Reshaping a minibinder for an ESX-1 secretion-associated protein

The starting design is a 66-residue minibinder with three helices, and it has no reliably predicted place on its target, an ESX-1 secretion-associated protein from Mycobacteroides. Nothing here has been made or tested; all structures and binding effects are computed.

Target sequence: MAPPEVPREPHKFDYNSLPEADRKRLEAQARTTLHMEPEAGQTMAKLMLDAEHQIDQAIEKARSCDVHEGFNPQLSTGNDVTQHYGRETKLALAELTAAKAGCAHMADQFLAMEYAYLNTEANNSTKFDKWKGQDGQDSTWIEV

Starting binder: MSREVKEFLKRLPEEMKELAKSKDSLKMFRIFAKQFLQYFRDAGLDADAIEKIFDEAEAAMEKRLQ

Modelled complex:
């Protein structure tokens, strides 16, 4: 059984574009909080990005329904029912939007932790070249 | 919280259990759960049902690692 491959596709995360204070915080967090098997951060980030993609699909579907229900009162014979569905749809969109933001943030966080971990390991091991050669900018990402 | 959203959000902790093989994986889950709940609360949404799901998943992971 082969281990998972290093990510080769974008969710674009550019570690070097982060403010220095954020990079230092992530590196400190990686050293004190995270002791990972190789690629565990990439695996968790991929899970979060897959969830974000599914949430995007759900958001687009809900927006289609909300537009038709909320903007055509001539097709609606029960305004209380239509208004109730409109409120339920708006609540669902807000919940999905919050869930999407959480997943996207955590995907970035896991990738940043993975990068900080591998950079620390490169000072004490030989595995950092795998990441560097793949993207050339000391950044990591996976396909969305 | 709508049923569709709740059922979708239950899958995340269950999938993360496959990765919770160490105390470090549990720390990652705790970071995820805290920040995820904060996004819900910042949006003004009721996160209590999600928090319960995450608490149950965390407890199961802690038990497995003992």
């Amino acid at each position: 059984m082969a281990p998972p491959e290093v990510p080769r596709e974008p969710h674009k995360f550019d570690y070097n574009s982060l403010p220095e204070a954020d990079r230092k915080r992530l590196e400190a967090q990686a050293r004190t909080t995270l002791h990972m098997e190789p690629e565990a951060g990439q695996t968790m980030a991929k899970l979060m990005l897959d969830a974000e993609h599914q949430i995007d699909q759900a958001i687009e579907k809900a927006r289609s329904c909300d537009v038709h229900e909320g903007f055509n009162p001539q097709l609606s014979t029960g305004n209380d029912v239509t208004q109730h569905y409109g409120r339920e749809t708006k609540l669902a969109l807000a919940e999905l939007t919050a869930a999407k933001a959480g997943c996207a943030h955590m995907a970035d966080q896991f990738l940043a932790m993975e990068y900080a971990y591998l950079n620390t390991e490169a000072n004490n091991s030989t595995k950092f070249d795998k990441w560097k050669g793949q993207d050339g900018q000391d950044s990591t990402w996976i396909e969305v | 919280m709508s049923r569709e959203v709740k059922e979708f959000l239950k899958r995340l902790p269950e999938e993360m259990k496959e990765l919770a093989k160490s105390k470090d994986s549990l720390k990652m889950f705790r970071i995820f759960a805290k920040q995820f709940l904060q996004y819900f609360r910042d949006a003004g949404l009721d996160a209590d049902a999600i928090e319960k799901i995450f608490d149950e998943a965390e407890a199961a992971m802690e038990k497995r690692l003992q």

All mutations are in the binder. Each mutant is built from and compared with the current lead, meaning the best design so far.

Q: Tighter or looser binding after V5G+R11N+D24S+Y39Q?

A: Looser, by prediction. These mutations shorten side chains in the first two helices. Neither design settles convincingly on the target, so contacts cannot explain the drop. The starting design stays.

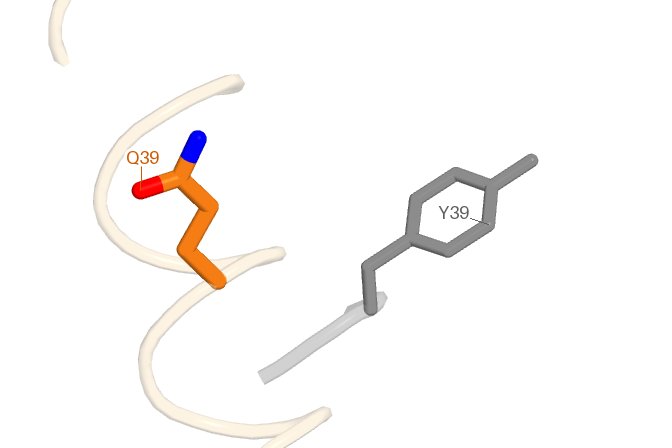
Y39Q with the starting binder laid onto the mutant's pose, old side chain gray and new orange; target residues, otherwise blue, are too distant to appear. In every panel, a dashed line is a polar contact in that particular model; some don't hold up in repeat predictions, and the text doesn't count them.

Q: Which direction does binding move with I31Q+Q35E+D55A?

A: Upward in the model, making this the current lead. A defined pose emerges, with Glu35 on binder helix 2 hydrogen bonding to target His105 and Gln109. Binder Gln31 grazes target Gln29, while Ala55 on binder helix 3 makes no lasting contact. Glutamate's carboxylate is a good hydrogen bond acceptor and may help, but the credit belongs to the trio.

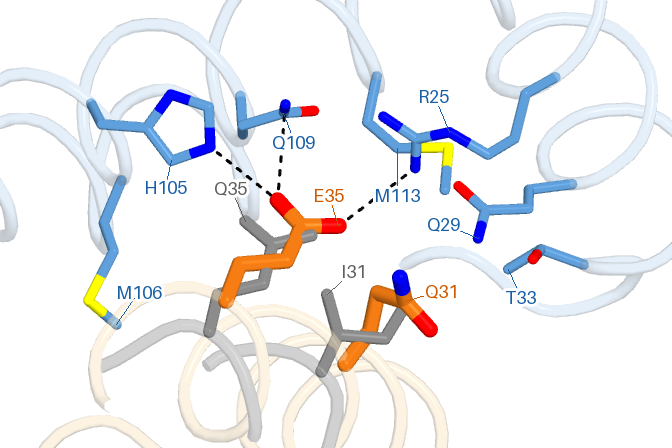
Q35E and I31Q beside target Gln29, His105 and Gln109.

Q: What consequence does V5G+Y39Q+F40L have for binding?

A: Predicted binding becomes much weaker, and the pose uncertain. In the current lead, binder Val5 rests on target Glu95 and Leu96, binder Tyr39 hydrogen bonds to target His105, and binder Phe40 covers target Glu95, Ala98 and Ala99. Shrinking all three probably loosens the fit along this target helix.

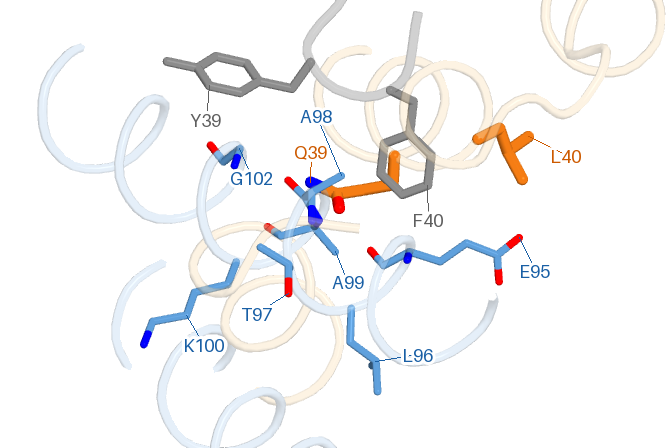
Y39Q and F40L overlaid on the earlier pose, near target Glu95, Ala98, Ala99 and Gly102.

Q: Tighter or looser after E4R+F8Y+L19F+K21M?

A: Much looser, the model says, with no clear placement. Binder Phe8 normally meets target Ala51 and Cys103, and binder Leu19 meets target Thr43. An added hydroxyl and a bulkier ring may fit those spots poorly. The other two positions have little or no contact to lose.

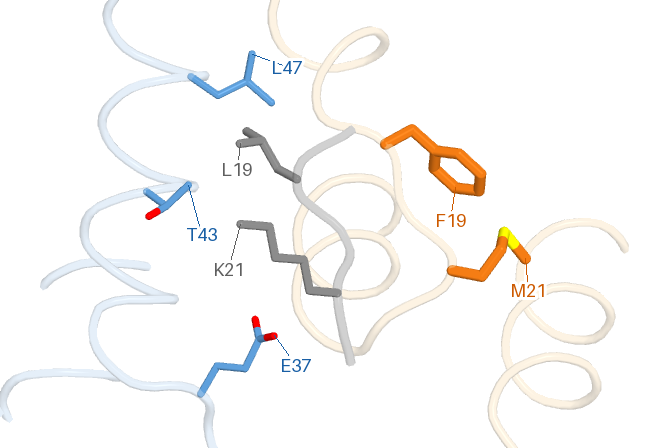
L19F and K21M overlaid on the earlier pose, near target Glu37, Thr43 and Leu47.

Q: Which way does binding move with Y39Q alone?

A: Downward, as computed, and the pose becomes unreliable. Binder Tyr39 lies across target Ala101, Gly102 and His105, hydrogen bonding to the histidine. In this particular design, a flexible glutamine seems an incomplete substitute for that flat ring.

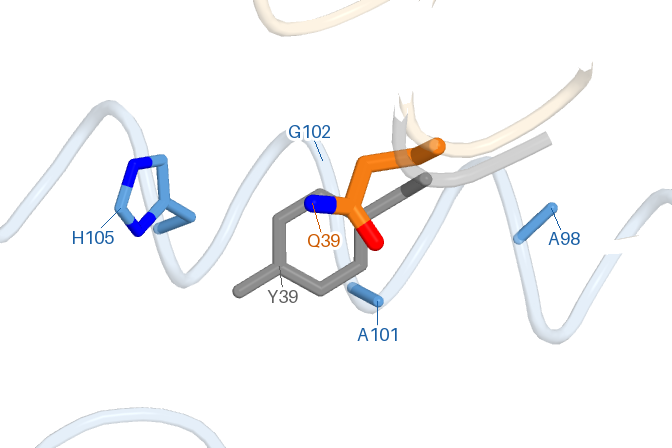
Y39Q beside target Ala101, Gly102 and His105.

Q: What does M16I+M28Y+F36Y do to binding?

A: Modelled binding becomes far weaker, with no settled pose. Beforehand, binder Met16 touches target Met44, binder Met28 nestles against target Met36 and Phe110, and binder Phe36 covers target Ala99, Gly102 and Cys103. These largely nonpolar spots may resist stiffer side chains or buried hydroxyls.

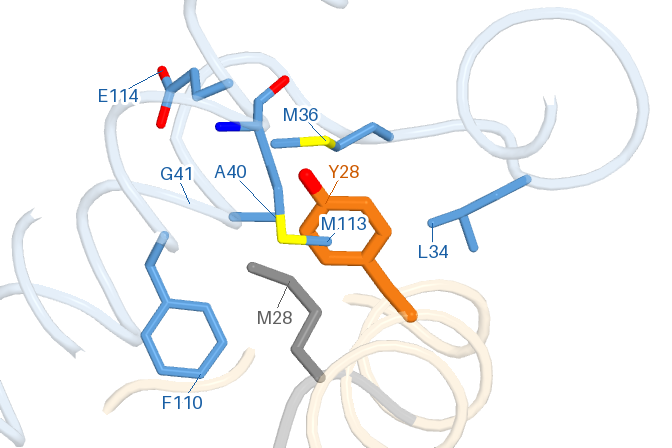
M28Y among target Met36, Phe110 and Met113.

Q: Tighter or looser after K21Y+M28L+F32M?

A: Looser in the prediction, and the placement is doubtful. Binder Met28 and Phe32 both lean on target Phe110 in the current lead, so reshaping them may disturb a shared hydrophobic cluster. Binder Lys21, in a loop, only brushes target Glu37.

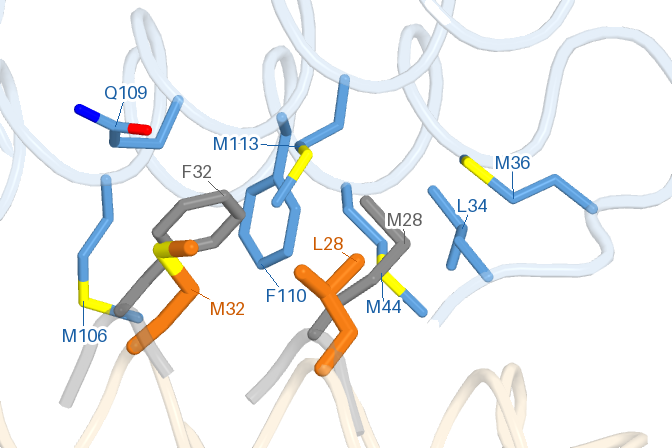
M28L and F32M beside target Met36, Met106 and Phe110.

Q: Which direction does binding take with L12F+K21N+K27R+L45P?

A: Sharply downward, by prediction, leaving no dependable pose. Binder Leu12 fits against target Leu47 and Met48, where phenylalanine may be too large. Binder Leu45 rests on target Ala94 and Glu95, and proline could distort its loop. Both replaced lysines make only glancing contact.

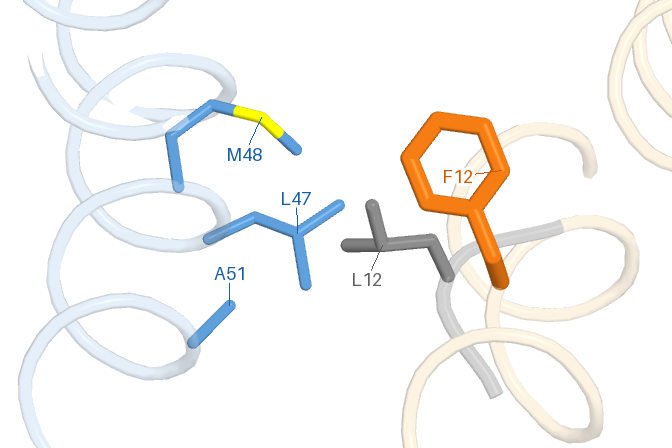
L12F beside target Leu47, Met48 and Ala51.

Q: What consequence does K21D+F32Y+E35L+F40W have?

A: Computed binding becomes much weaker, and the pose is unresolved. Leucine cannot reproduce the hydrogen bonds from binder Glu35 to target His105 and Gln109. Enlarging binder Phe32 and Phe40 may also crowd the interface, though these effects cannot be separated.

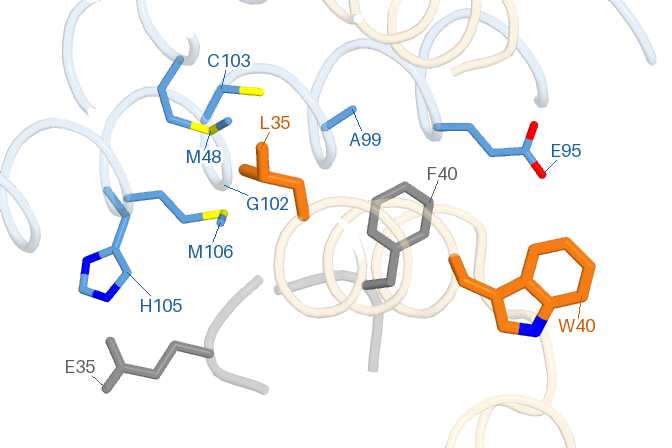
F40W and E35L overlaid on the earlier pose, near target Glu95, Ala99 and His105.

Q: Tighter or looser after D24L+F32L+E35R+L45K?

A: Far looser in the model, which cannot place this mutant reliably. The mutations reverse the charge of binder Glu35 and remove the ring lying on target Met106 and Phe110. They also replace binder Asp24, beside target Thr33 and His35, and put a charge where binder Leu45 packs. Any of these could hurt.

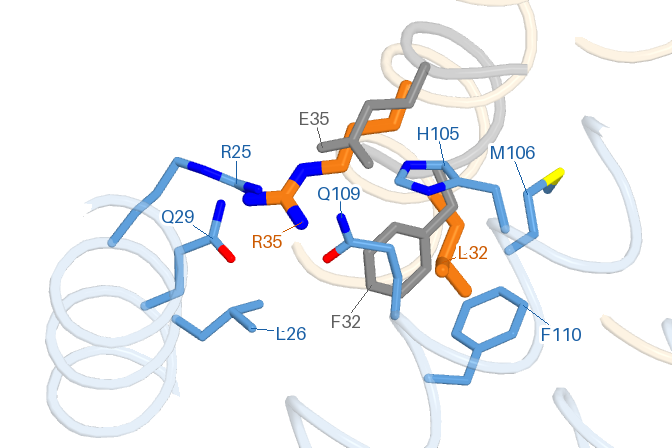
F32L and E35R overlaid on the earlier pose, near target His105, Met106, Gln109 and Phe110.

Q: Which way does binding move with E15L+S22A+A33V+E35D?

A: Steeply downward, as predicted by a model that now finds no clear pose. Aspartate keeps the charge of binder Glu35 but may fall short of target His105 and Gln109. The other mutations cloud that reading: binder Glu15 lies on target Leu47 and binder Ser22 skims target Glu37, although binder Ala33 has no steady partner.

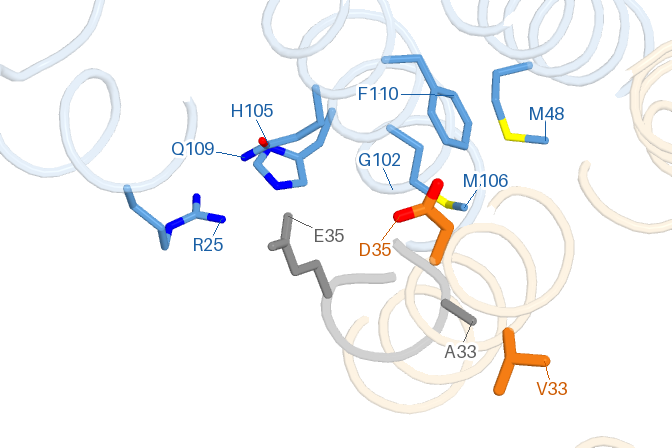
E35D and A33V overlaid on the earlier pose, near target His105, Met106 and Gln109.

Q: What does V5G alone do to binding?

A: Predicted binding becomes much weaker, with no secure placement. Glycine removes the side chain that binder Val5 sets against target Glu95 and Leu96. Its flexible backbone may also fray the start of binder helix 1.

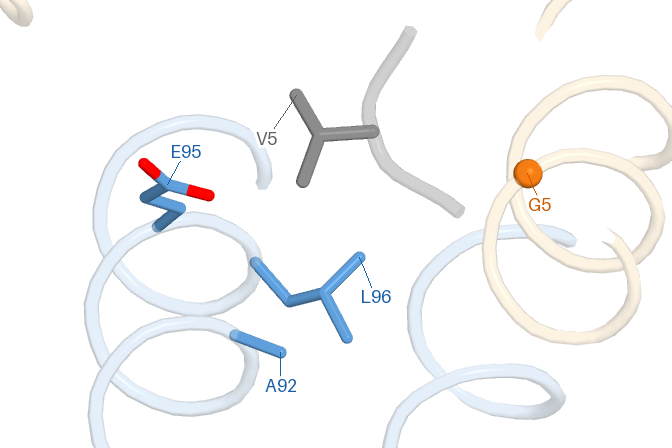
V5G overlaid on the earlier pose, near target Ala92, Glu95 and Leu96.

Q: Tighter or looser after R11N alone?

A: Looser, as modelled, and the pose is in doubt. Arg11 on binder helix 1 hydrogen bonds to target Gln54, and asparagine is probably too short to span that gap.

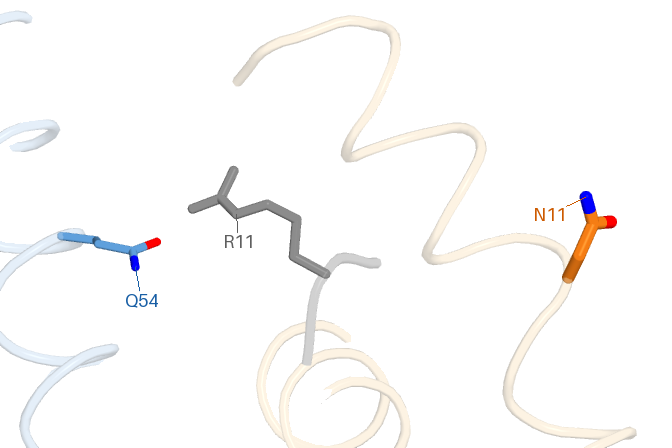
R11N overlaid on the earlier pose, near target Gln54.

Q: Which direction does binding move with R11N+L19A+D24S+F36M?

A: Far downward in the prediction, without a trustworthy pose. Besides replacing the arginine, this mutant trims binder Leu19 at target Thr43 and binder Asp24 at target Thr33 and His35. It also removes the ring covering target Gly102. Several packing losses may add up.

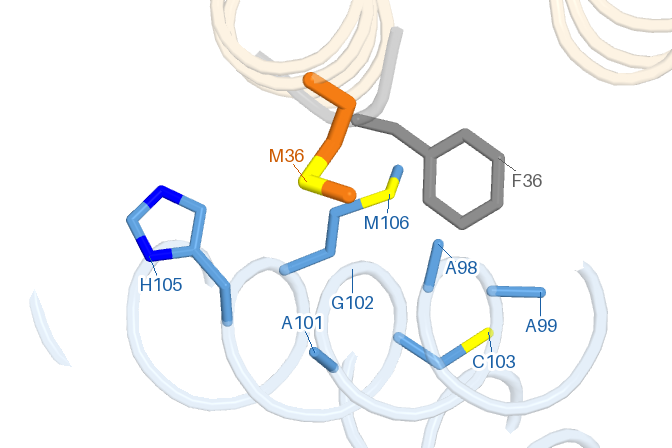
F36M overlaid on the earlier pose, near target Ala99, Gly102 and Cys103.

Q: What consequence does R11N+E15K+S25E+Y39Q have for binding?

A: Predicted binding becomes much stronger, and this mutant is now the current lead. Where binder Ser25 only hydrogen bonds to target Glu37, the longer Glu25 bonds to that residue's backbone and lies against target Glu37, Ala40 and Met44. Binder Ser22 and Asp24 gain hydrogen bonds to the backbone of target His35 and Leu34, respectively, and binder Phe29 reaches target Met106. Binder Lys15 keeps the contact with target Leu47.

There are costs. Binder Asn11 lets go of target Gln54, binder Gln39 hardly touches the tyrosine's old patch, and binder Asp24 and Met28 stop packing against target His35 and Phe110, respectively. Since R11N and Y39Q each hurt alone, S25E, E15K or the combination presumably compensates. The contacts point toward S25E, but no mutant isolates it.

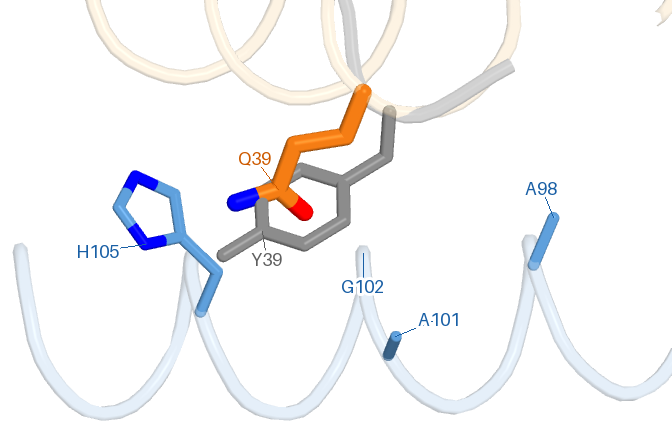
Y39Q beside target Ala98, Ala101, Gly102 and His105.

Q: Tighter or looser after K27I?

A: Tighter, by prediction, so the mutation is kept. On binder helix 2, Lys27 grazes target Thr32, and its replacement just as lightly touches target Gln29. Such faint contacts do not explain the gain.

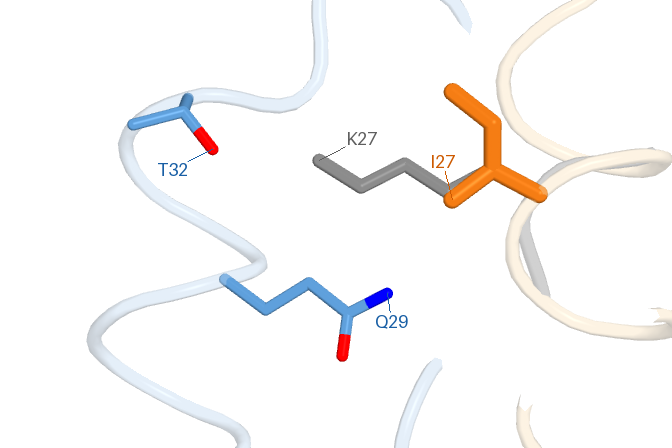
K27I beside target Gln29 and Thr32.

The best design overall carries R11N+E15K+S25E+K27I+I31Q+Q35E+Y39Q+D55A. It has a confidently modelled interface and is predicted to bind far better than the start.

Final binder: MSREVKEFLKNLPEKMKELAKSKDELIMFRQFAKEFLQQFRDAGLDADAIEKIFAEAEAAMEKRLQ

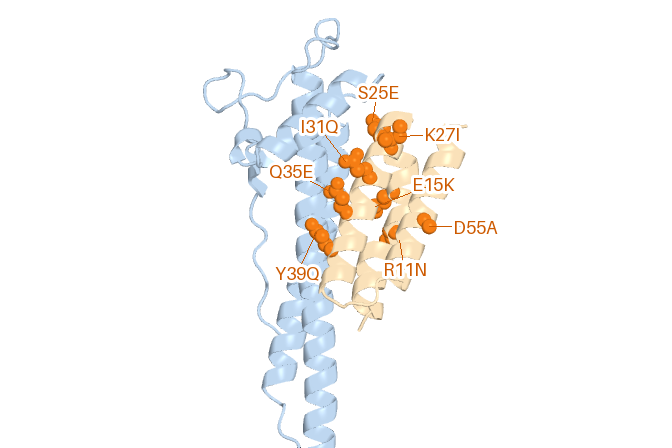
The final complex, with the target pale blue, the binder pale orange and side chains that differ from the start as orange spheres.

For this target, the predictions favor a broad hydrophobic face built from two binder helices. On the first, Val5 meets target Leu96 and Ala99, binder Phe8 meets target Gln54, Ile55 and Ala58, and binder Leu12, Met16 and Leu19 surround target Leu47. On the second, Phe29, Phe32, Phe36 and Phe40 follow the target helix from Glu95 to Phe110, flanked by binder Met28 and the loop residue Leu45.

They also favor polar anchors around that face: binder Glu35 bonding to target Gln109, binder Gln31 to target Gln29, and binder Ser22, Asp24 and Glu25 to the backbone of the target loop from Leu34 to Glu37. Isoleucine is preferred over lysine at binder position 27.

The clearest thing they disfavor is glycine at binder position 5, followed by giving up binder Arg11 or Tyr39 without gains elsewhere. Replacing binder Glu35 or resizing the contacting phenylalanines, leucines and methionines also looks risky, though that evidence comes only from combined mutations.